# Substitutions in a minibinder for a Caulobacter excisionase-family protein

The target was an excisionase-family DNA binding domain protein from Caulobacter.

Target sequence: MTSKSDTPTSADRLAYRVREAAQVLAISRSRFYQLVAEGEIRVLKAGARTLVRHSELVAYLDRLEENAAAEHGMRPRRACRR

Starting minibinder: SNEEFFRLSEDMLEFVEDMIRELIRDGDSDETIINIIERVLRQMTEGNYEEQYRAAMELFRRIRRERA

A model of the two together, with the target as the first chain:
């Protein structure tokens, strides 16, 4: 009945092409394809196009942040030294 | 079901073709590209791996001959 308000904050883009997904992650395309091959990032087959959902990229980055924090106790928002 | 199966194969080969062309352009070695093809196909196909692998390798060799 009521629609949830907000929505799209930065999510005007719901999906990315492979080239764009690799650019957003700041990695080479070969590394991106390796991540897909390892099951770390899932892709969608939409007819003839291959797309990557924004949420999939966010989930991957969240896992990277957690691994880094576990190794060094780093917090993402540290602007000052500790 | 057969039509659906054909469509999935076509989509897979198109994905693999684009991947191959991009990896060659990036300067990756044949060995690296072949390993990525194998792993992608194992992850994304169900039940037709050998047929898909054969088609992908033919495609790779064709692209290599044209760009050599």
């Amino acid at each position: 009945m009521t629609s949830k308000s907000d929505t799209p904050t930065s999510a005007d883009r719901l999906a990315y092409r492979v080239r764009e997904a690799a650019q957003v992650l700041a990695i080479s395309r070969s590394r991106f394809y390796q991540l897909v091959a390892e099951g770390e990032i899932r892709v969608l087959k939409a007819g003839a196009r291959t797309l990557v959902r924004h949420s999939e990229l966010v989930a991957y980055l969240d896992r990277l942040e957690e691994n880094a924090a576990a190794e060094h106790g780093m917090r993402p928002r540290r602007a000052c030294r500790r | 079901s057969n039509e659906e199966f054909f469509r999935l194969s076509e989509d897979m080969l198109e994905f693999v073709e684009d991947m191959i062309r991009e990896l060659i352009r990036d300067g990756d070695s044949d060995e690296t590209i072949i390993n990525i093809i194998e792993r992608v196909l194992r992850q994304m196909t169900e039940g037709n791996y050998e047929e898909q692998y054969r088609a992908a390798m033919e495609l790779f060799r064709r692209i290599r001959r044209e760009r050599a």

All structures and binding changes described here came from computer predictions, not from laboratory measurements.

## Variant 1: E22K, D28F, I36K and R39K

With E22K, D28F, I36K and R39K, computed binding went down relative to the starting design, which remained the current lead. In that design, Glu22 on binder helix 2 lay against target Arg29 and hydrogen-bonded to target Tyr33, while Asp28 in the following loop grazed target Ser30. On binder helix 3, Ile36 rested on target Tyr33 and Gln34, and Arg39 on target Ala37.

The variant could not be placed reliably on the target. Putting a charge in place of the nonpolar Ile36 was one plausible cause.

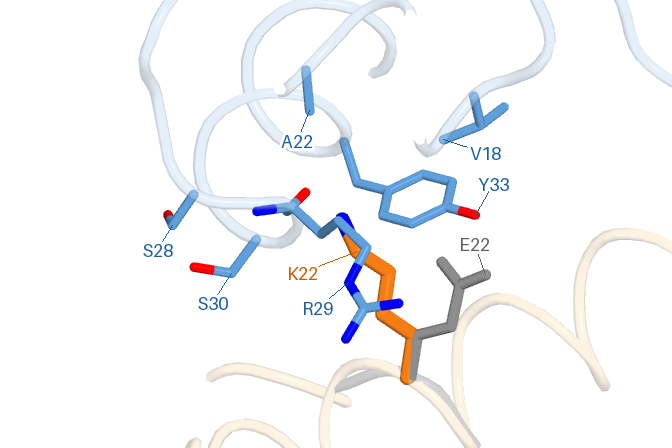
E22K is overlaid on the earlier pose, with the old side chain in gray, the new one in orange and target residues, including Arg29, Ser30 and Tyr33, in blue. In every panel, a dashed line is a polar contact in that particular model; the text follows the consensus of the predictions, so the two can differ.

## Variant 2: E22K, L23A, R25H and R39N

Combining E22K, L23A, R25H and R39N gave a poorer predicted binder, with no dependable pose. On binder helix 2, Leu23 had covered target Ser30 and Tyr33, and Arg25 had sat near the like-charged target Arg29. Histidine might have eased that repulsion, but alanine offered far less packing surface than leucine. Their effects could not be separated from those at positions 22 and 39.

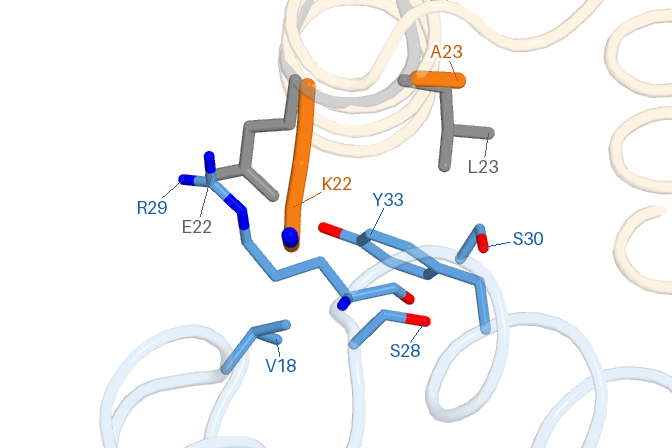
E22K and L23A are overlaid on the earlier pose near target Arg29, Ser30 and Tyr33.

## Variant 3: M19R

The single substitution M19R sent computed binding down. Met19, on binder helix 2, had leaned on target Tyr33, and with arginine there the binding arrangement became uncertain. Methionine's flexible, nonpolar side chain suits an aromatic neighbor, so a larger, charged group was probably hard to accommodate.

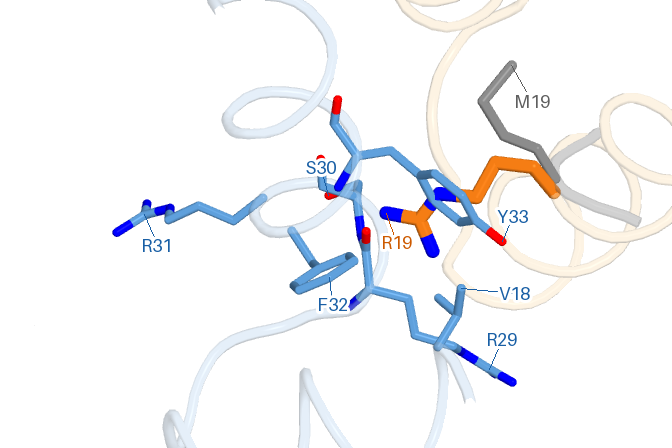
M19R is overlaid on the earlier pose beside target Arg29, Phe32 and Tyr33.

## Variant 4: L8I, E14N, D26E and T32E

L8I, E14N, D26E and T32E left computed binding about the same and were not kept. Asp26 on binder helix 2 had formed a salt bridge with target Arg29, whereas the longer glutamate lay against target Ser30. Binder positions 8, 14 and 32 had little or no contact before or after.

Elsewhere, binder Glu22 lost its hydrogen bond, while binder Asp11, Phe15 and Gln43 gained packing against target Ala48, Val18 and Val36, respectively. The gains and losses may have canceled.

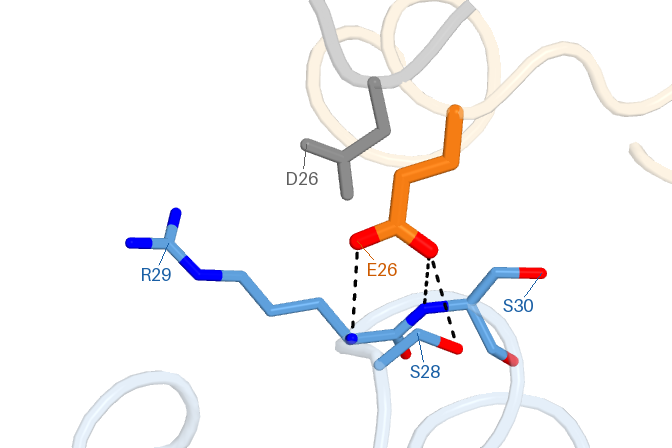
D26E is shown with target Ser28, Arg29 and Ser30.

## Variant 5: E22R

E22R alone made little difference to computed binding, so the current lead stood. The arginine lay along target Arg29 and Ser30, bringing two positive charges together, and the binder shifted. Binder Asp26 lost its salt bridge to target Arg29, but binder Asp18 formed one instead, which may explain why the charge reversal was tolerated.

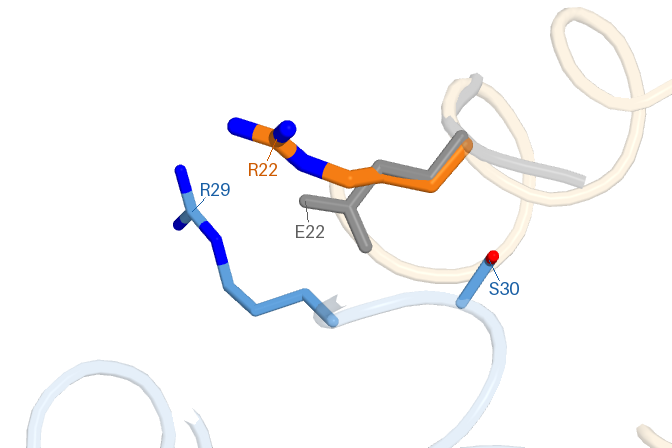
E22R appears beside target Arg29 and Ser30, with the old binder overlaid on the new pose.

## Variant 6: F15Q, E22R, I36T and V40I

The variant carrying F15Q, E22R, I36T and V40I was predicted to bind worse. Phe15 on binder helix 2 had nestled against target Tyr33 and Thr50, and Val40 on helix 3 against target Ala37. No trustworthy pose emerged to show the new contacts. Since E22R alone had been neutral, suspicion fell on the other substitutions, two of which made hydrophobic contact residues smaller and more polar.

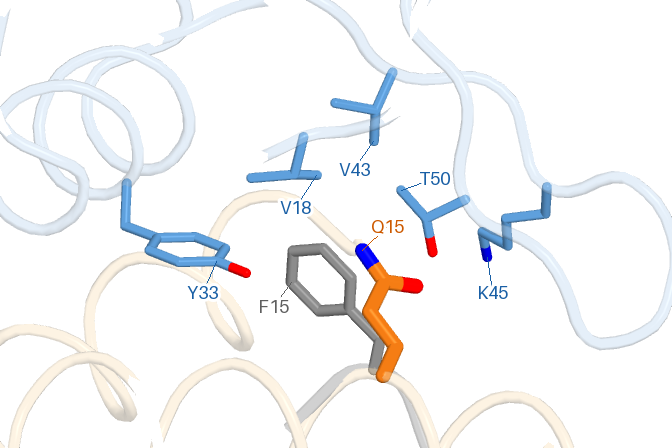
F15Q is overlaid on the earlier pose among target Val18, Tyr33, Val43 and Thr50.

## Variant 7: E22R, I36D and V40M

Computed binding went down with E22R, I36D and V40M, and the binder's placement was unresolved. Aspartate put a charge where binder Ile36 had met target Tyr33 and Gln34, and methionine lengthened the side chain facing target Ala37. Either could have disturbed the fit of helix 3.

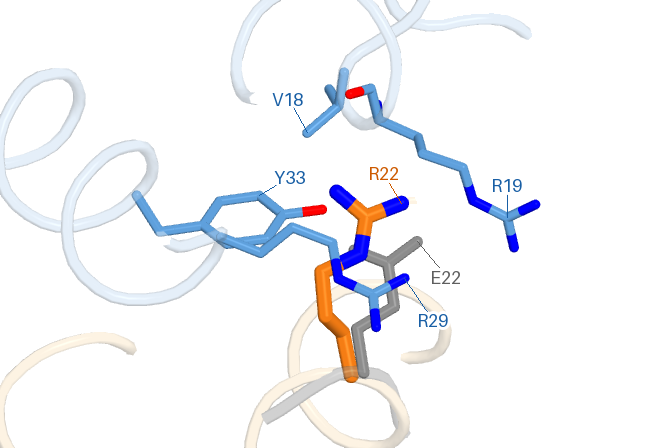
E22R is overlaid on the earlier pose near target Arg19, Arg29 and Tyr33.

## Variant 8: D28H

D28H produced a better predicted binder, which became the current lead. Where the aspartate in the binder's loop had only brushed target Ser30, histidine made a hydrogen bond to target Gln34.

The pose also shifted. Binder Asp18 took over the salt bridge to target Arg29 from binder Asp26, and the hydrogen bond to target Tyr33 from binder Glu22. Binder Phe15 reached target Val18, while binder Leu23 left target Tyr33. The benefit probably reflected both the new loop contact and this reseating.

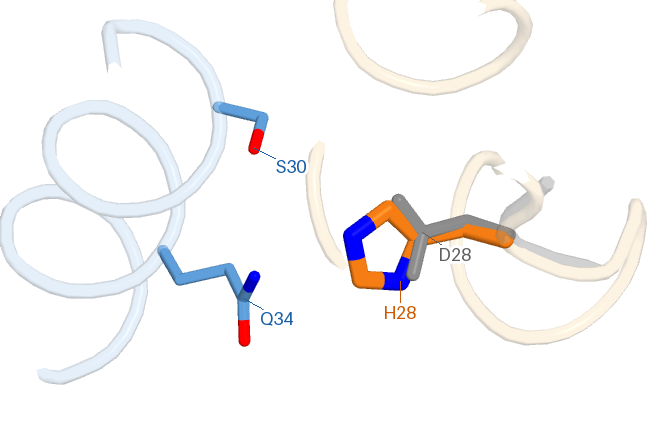
D28H appears with target Ser30 and Gln34, with the old binder overlaid on the new pose.

## Variant 9: M12I, I36Q and V40I

Adding M12I, I36Q and V40I to the current lead drove computed binding down sharply. Binder Met12, on helix 2, had just reached target Lys45, while binder Ile36 and Val40 had both rested on target Ala37, the valine also meeting target Val36. The variant had no reliable pose. A polar residue at 36 or extra bulk at 40 may have spoiled the fit against this small hydrophobic patch.

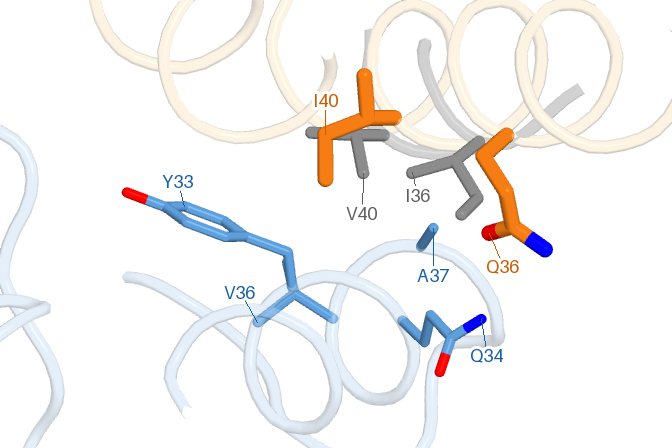
V40I and I36Q are shown with target Tyr33, Gln34, Val36 and Ala37.

## Variant 10: F15I, M19I, I36W and Q43E

F15I, M19I, I36W and Q43E together made a far poorer predicted binder that could not be positioned with confidence. In the current lead, binder Phe15 and Met19 shared target Tyr33, and Gln43 on binder helix 3 hydrogen-bonded to the backbone of target Val36. The replacements at 15, 19 and 36 were all hydrophobic, hinting that shape mattered too, although the new charge at 43 could also have contributed.

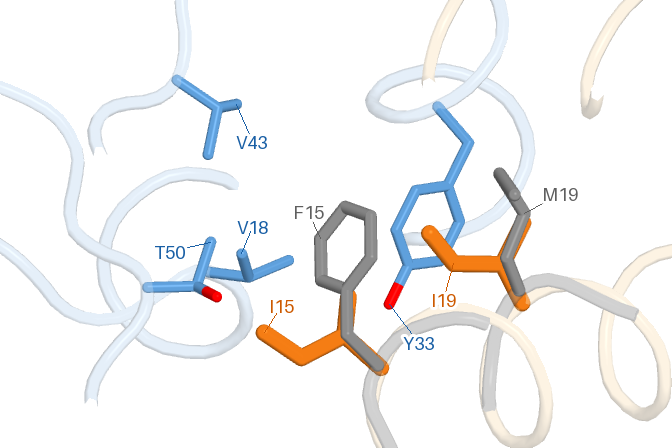
F15I and M19I are overlaid on the earlier pose among target Val18, Tyr33, Val43 and Thr50.

## Variant 11: I24L, Q43R and N48D

With I24L, Q43R and N48D, computed binding went up, and all three joined D28H in the current lead. Binder Arg43 hydrogen-bonded to the target backbone at Ala37 instead of Val36 and lay against target Gly39. Asn48, in a binder loop, had made no lasting contact, but aspartate there formed a salt bridge with target Lys45. Position 24 on binder helix 2 stayed out of the interface.

Binder Asp18 also gained a salt bridge to target Arg19, while binder Met44 slipped off target Lys45. Arginine's reach and the added charge pairing were both plausible contributors, though neither was tested alone.

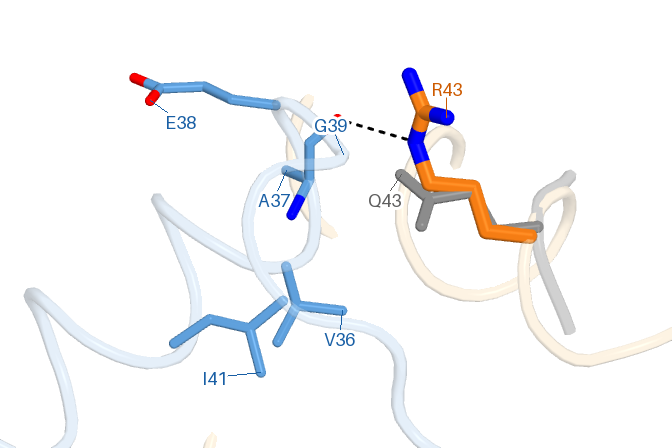
Q43R is shown with target Val36, Ala37, Glu38 and Gly39.

## Variant 12: F15M, R43N and M44L

The F15M, R43N and M44L variant was predicted to bind worse. Binder Phe15 had spanned target Val18, Tyr33, Val43 and Thr50, but methionine kept only Val18 and Tyr33. Binder Asn43 found other backbone partners at target Val36 and Ile41, and Leu44 on helix 3 preserved methionine's contacts with target Val43 and Thr50. Losing the broad aromatic ring was a likely cost, though not an isolated one.

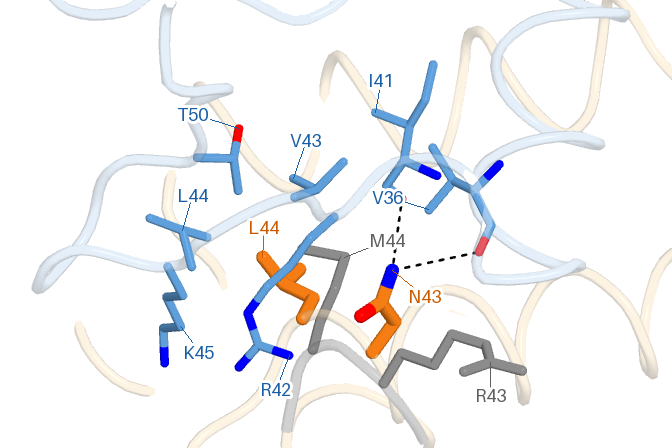
R43N and M44L are shown with target Val36, Ile41, Val43 and Thr50.

## Variant 13: F15Y, M19V, E22Q and R43Y

Computed binding went down steeply with F15Y, M19V, E22Q and R43Y, and no convincing pose remained. Tyrosine added a hydroxyl in the largely nonpolar surroundings of binder Phe15, and valine shortened the side chain facing target Tyr33. The salt bridge that binder Glu22 now made with target Arg29 was no longer possible, and the backbone-binding arginine was gone. Any of these could have mattered.

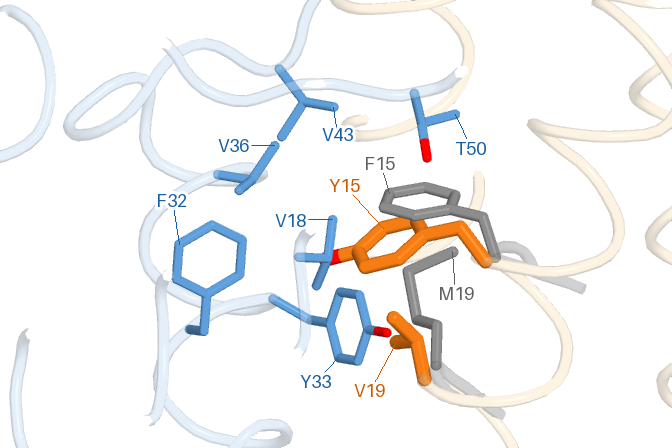
F15Y and M19V are overlaid on the earlier pose near target Val18, Tyr33, Val36 and Val43.

## Variant 14: S9N, D11G, F15P and E22R

S9N, D11G, F15P and E22R yielded a poorer predicted binder in a different pose. Binder Ser9 and Asp11, around the start of helix 2, had sat by target Ala48, but their replacements left that site. Binder Pro15 instead met target Val58 and Leu61, and binder Arg22 paired with target Asp62 and Glu65. Glycine and a mid-helix proline tend to destabilize helices, which, along with the missing phenyl ring, may have undone the original interface.

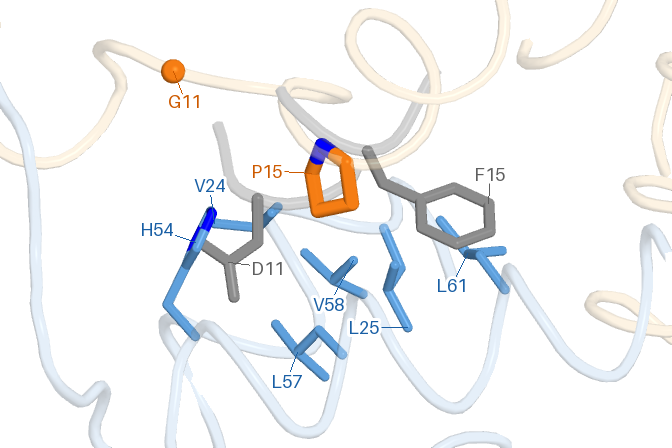
F15P and D11G appear near target Val24, Val58 and Leu61, with the old binder overlaid on the new pose.

## Variant 15: D18N

On its own, D18N brought computed binding down. Asp18 on binder helix 2 had formed salt bridges with target Arg19 and Arg29 and a hydrogen bond with target Tyr33. Asparagine merely skimmed that tyrosine. Because the two side chains are nearly the same size, the result pointed to the negative charge as the useful feature.

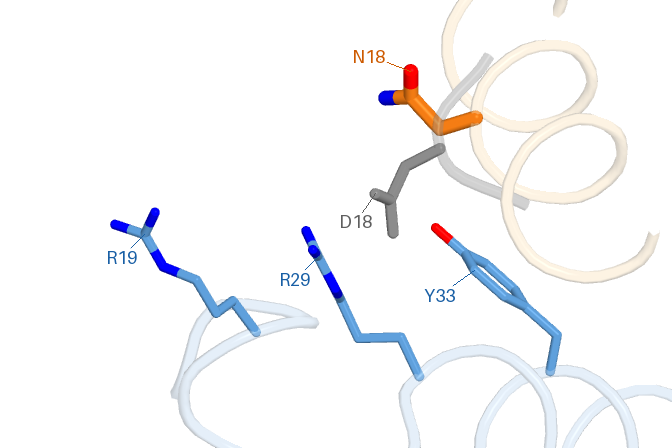
D18N is shown with target Arg19, Arg29 and Tyr33.

## Variant 16: V40I

With only V40I, the design was predicted to bind worse. Isoleucine touched target Val36 and Ala37 just as valine had, yet binder Asp11, Phe15 and Asp18 lost contacts with target Ala48, Val18 and Arg19, respectively. One extra carbon on helix 3 may have acted as a wedge that loosened helix 2.

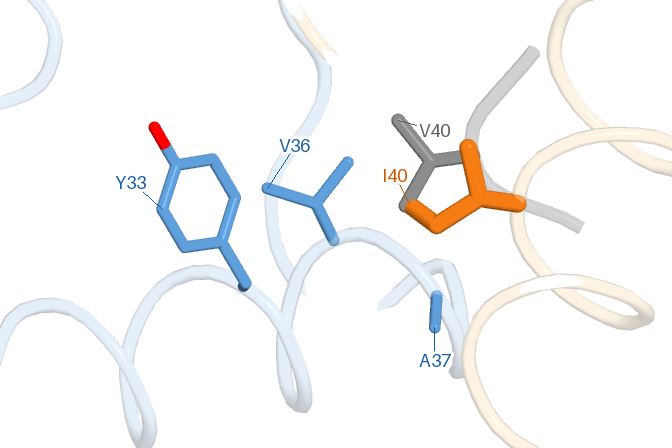
V40I is shown with target Tyr33, Val36 and Ala37.

## Variant 17: E22D, V40A and R43N

E22D, V40A and R43N gave a much poorer predicted binder. Binder Asp22 kept the salt bridge to target Arg29, and binder Asn43 still bonded to the target backbone, but Ala40 scarcely reached target Val36 and Ala37. Binder Asp18 and His28 also lost their hydrogen bonds to target Tyr33 and Gln34. Alongside V40I, this suggested a narrow size preference at position 40, although alanine was not tested alone.

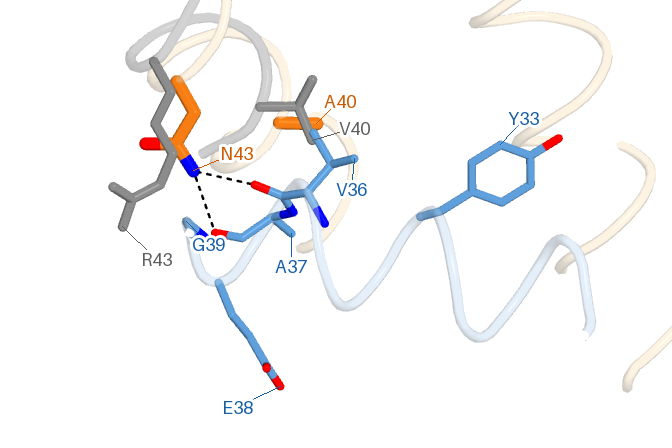
R43N and V40A are shown with target Val36, Ala37 and Gly39.

## Variant 18: D11A

Computed binding went up with D11A, which was carried into the current lead. Binder Asp11 had lain against target Ala48 and Arg49 and hydrogen-bonded to the backbone of target Thr50. Alanine gave up that bond but kept the packing and extended it to target Lys45, while binder Glu10 settled against target Ala48.

A small, helix-friendly side chain may have fitted this surface more closely without the cost of burying a charge. The gain came even though binder Asp18 lost its bridge to target Arg19 and binder Val40 its contact with target Val36.

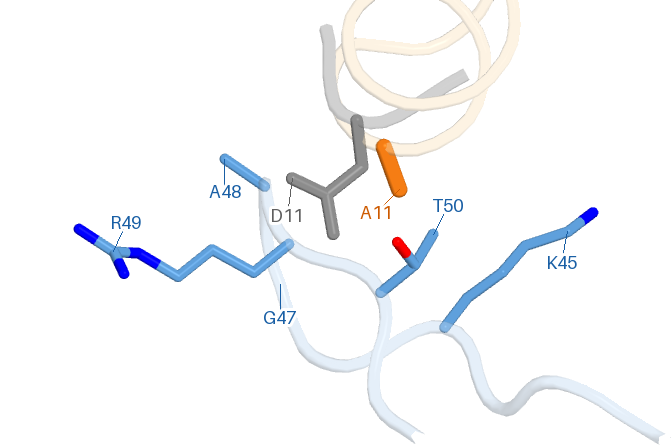
D11A appears with target Lys45, Ala48, Arg49 and Thr50, with the old binder overlaid on the new pose.

## Variant 19: E10P, E22N, H28Y and Y49F

The variant with E10P, E22N, H28Y and Y49F was predicted to bind better and became the current lead. Binder His28 had by then only a glancing contact with target Ser30 and Gln34, whereas the larger tyrosine covered both and hydrogen-bonded to the glutamine. Binder Asn22 gave up glutamate's salt bridge but stayed against target Arg29, and its backbone hydrogen-bonded to target Ser30.

Pro10 kept the contact with target Ala48 from the start of binder helix 2, where proline is usually tolerated. Position 49 on binder helix 4 had no persistent contact either way. Fuller loop packing was a reasonable explanation, but no substitution could be credited individually.

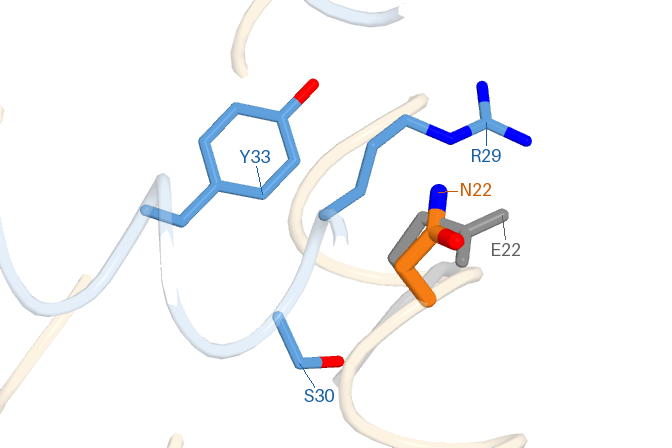
E22N is shown with target Arg29, Ser30 and Tyr33.

## The design with E10P, D11A, E22N, I24L, D28Y, Q43R, N48D and Y49F

Variant 19 was the best design overall. It was predicted to bind far better than the starting minibinder, and its interface was modelled with confidence.

Final sequence: SNEEFFRLSPAMLEFVEDMIRNLLRDGYSDETIINIIERVLRRMTEGDFEEQYRAAMELFRRIRRERA

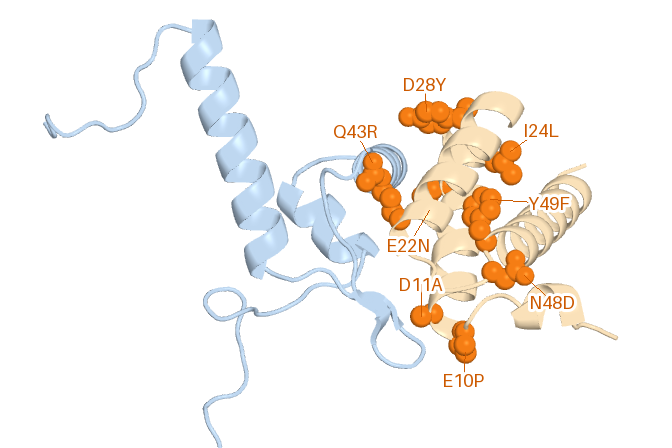
The whole final complex shows the target in pale blue and the binder in pale orange, with side chains that differ from the start as orange spheres.

## What this target wants from a binder

The predictions favored a closely fitted hydrophobic center. Binder Phe15 spread its ring across target Val18, Tyr33, Val36, Val43 and Thr50, supported by Met19 on target Tyr33 and Met44 on target Val43. Binder Val40 appeared well sized for target Ala37, and every variant replacing binder Ile36 fared worse, though always with other substitutions present.

Around that center, they favored a negative charge at binder position 18 for target Arg29 and Tyr33, a small alanine at 11 beside target Ala48, and a hydrogen-bonding aromatic residue at 28 for target Gln34. Binder Arg43, which bonded to the target backbone, and Asp48 arrived together in a favorable variant, although only the arginine remained among the final contacts. Binder position 22 was more forgiving of changes in charge.

The predictions argued against neutralizing binder Asp18, putting arginine at 19 or enlarging Val40 by even one carbon. With less certainty, because the evidence came from combined substitutions, they also argued against replacing Phe15, shrinking Val40, making position 36 polar or placing proline in the middle of helix 2.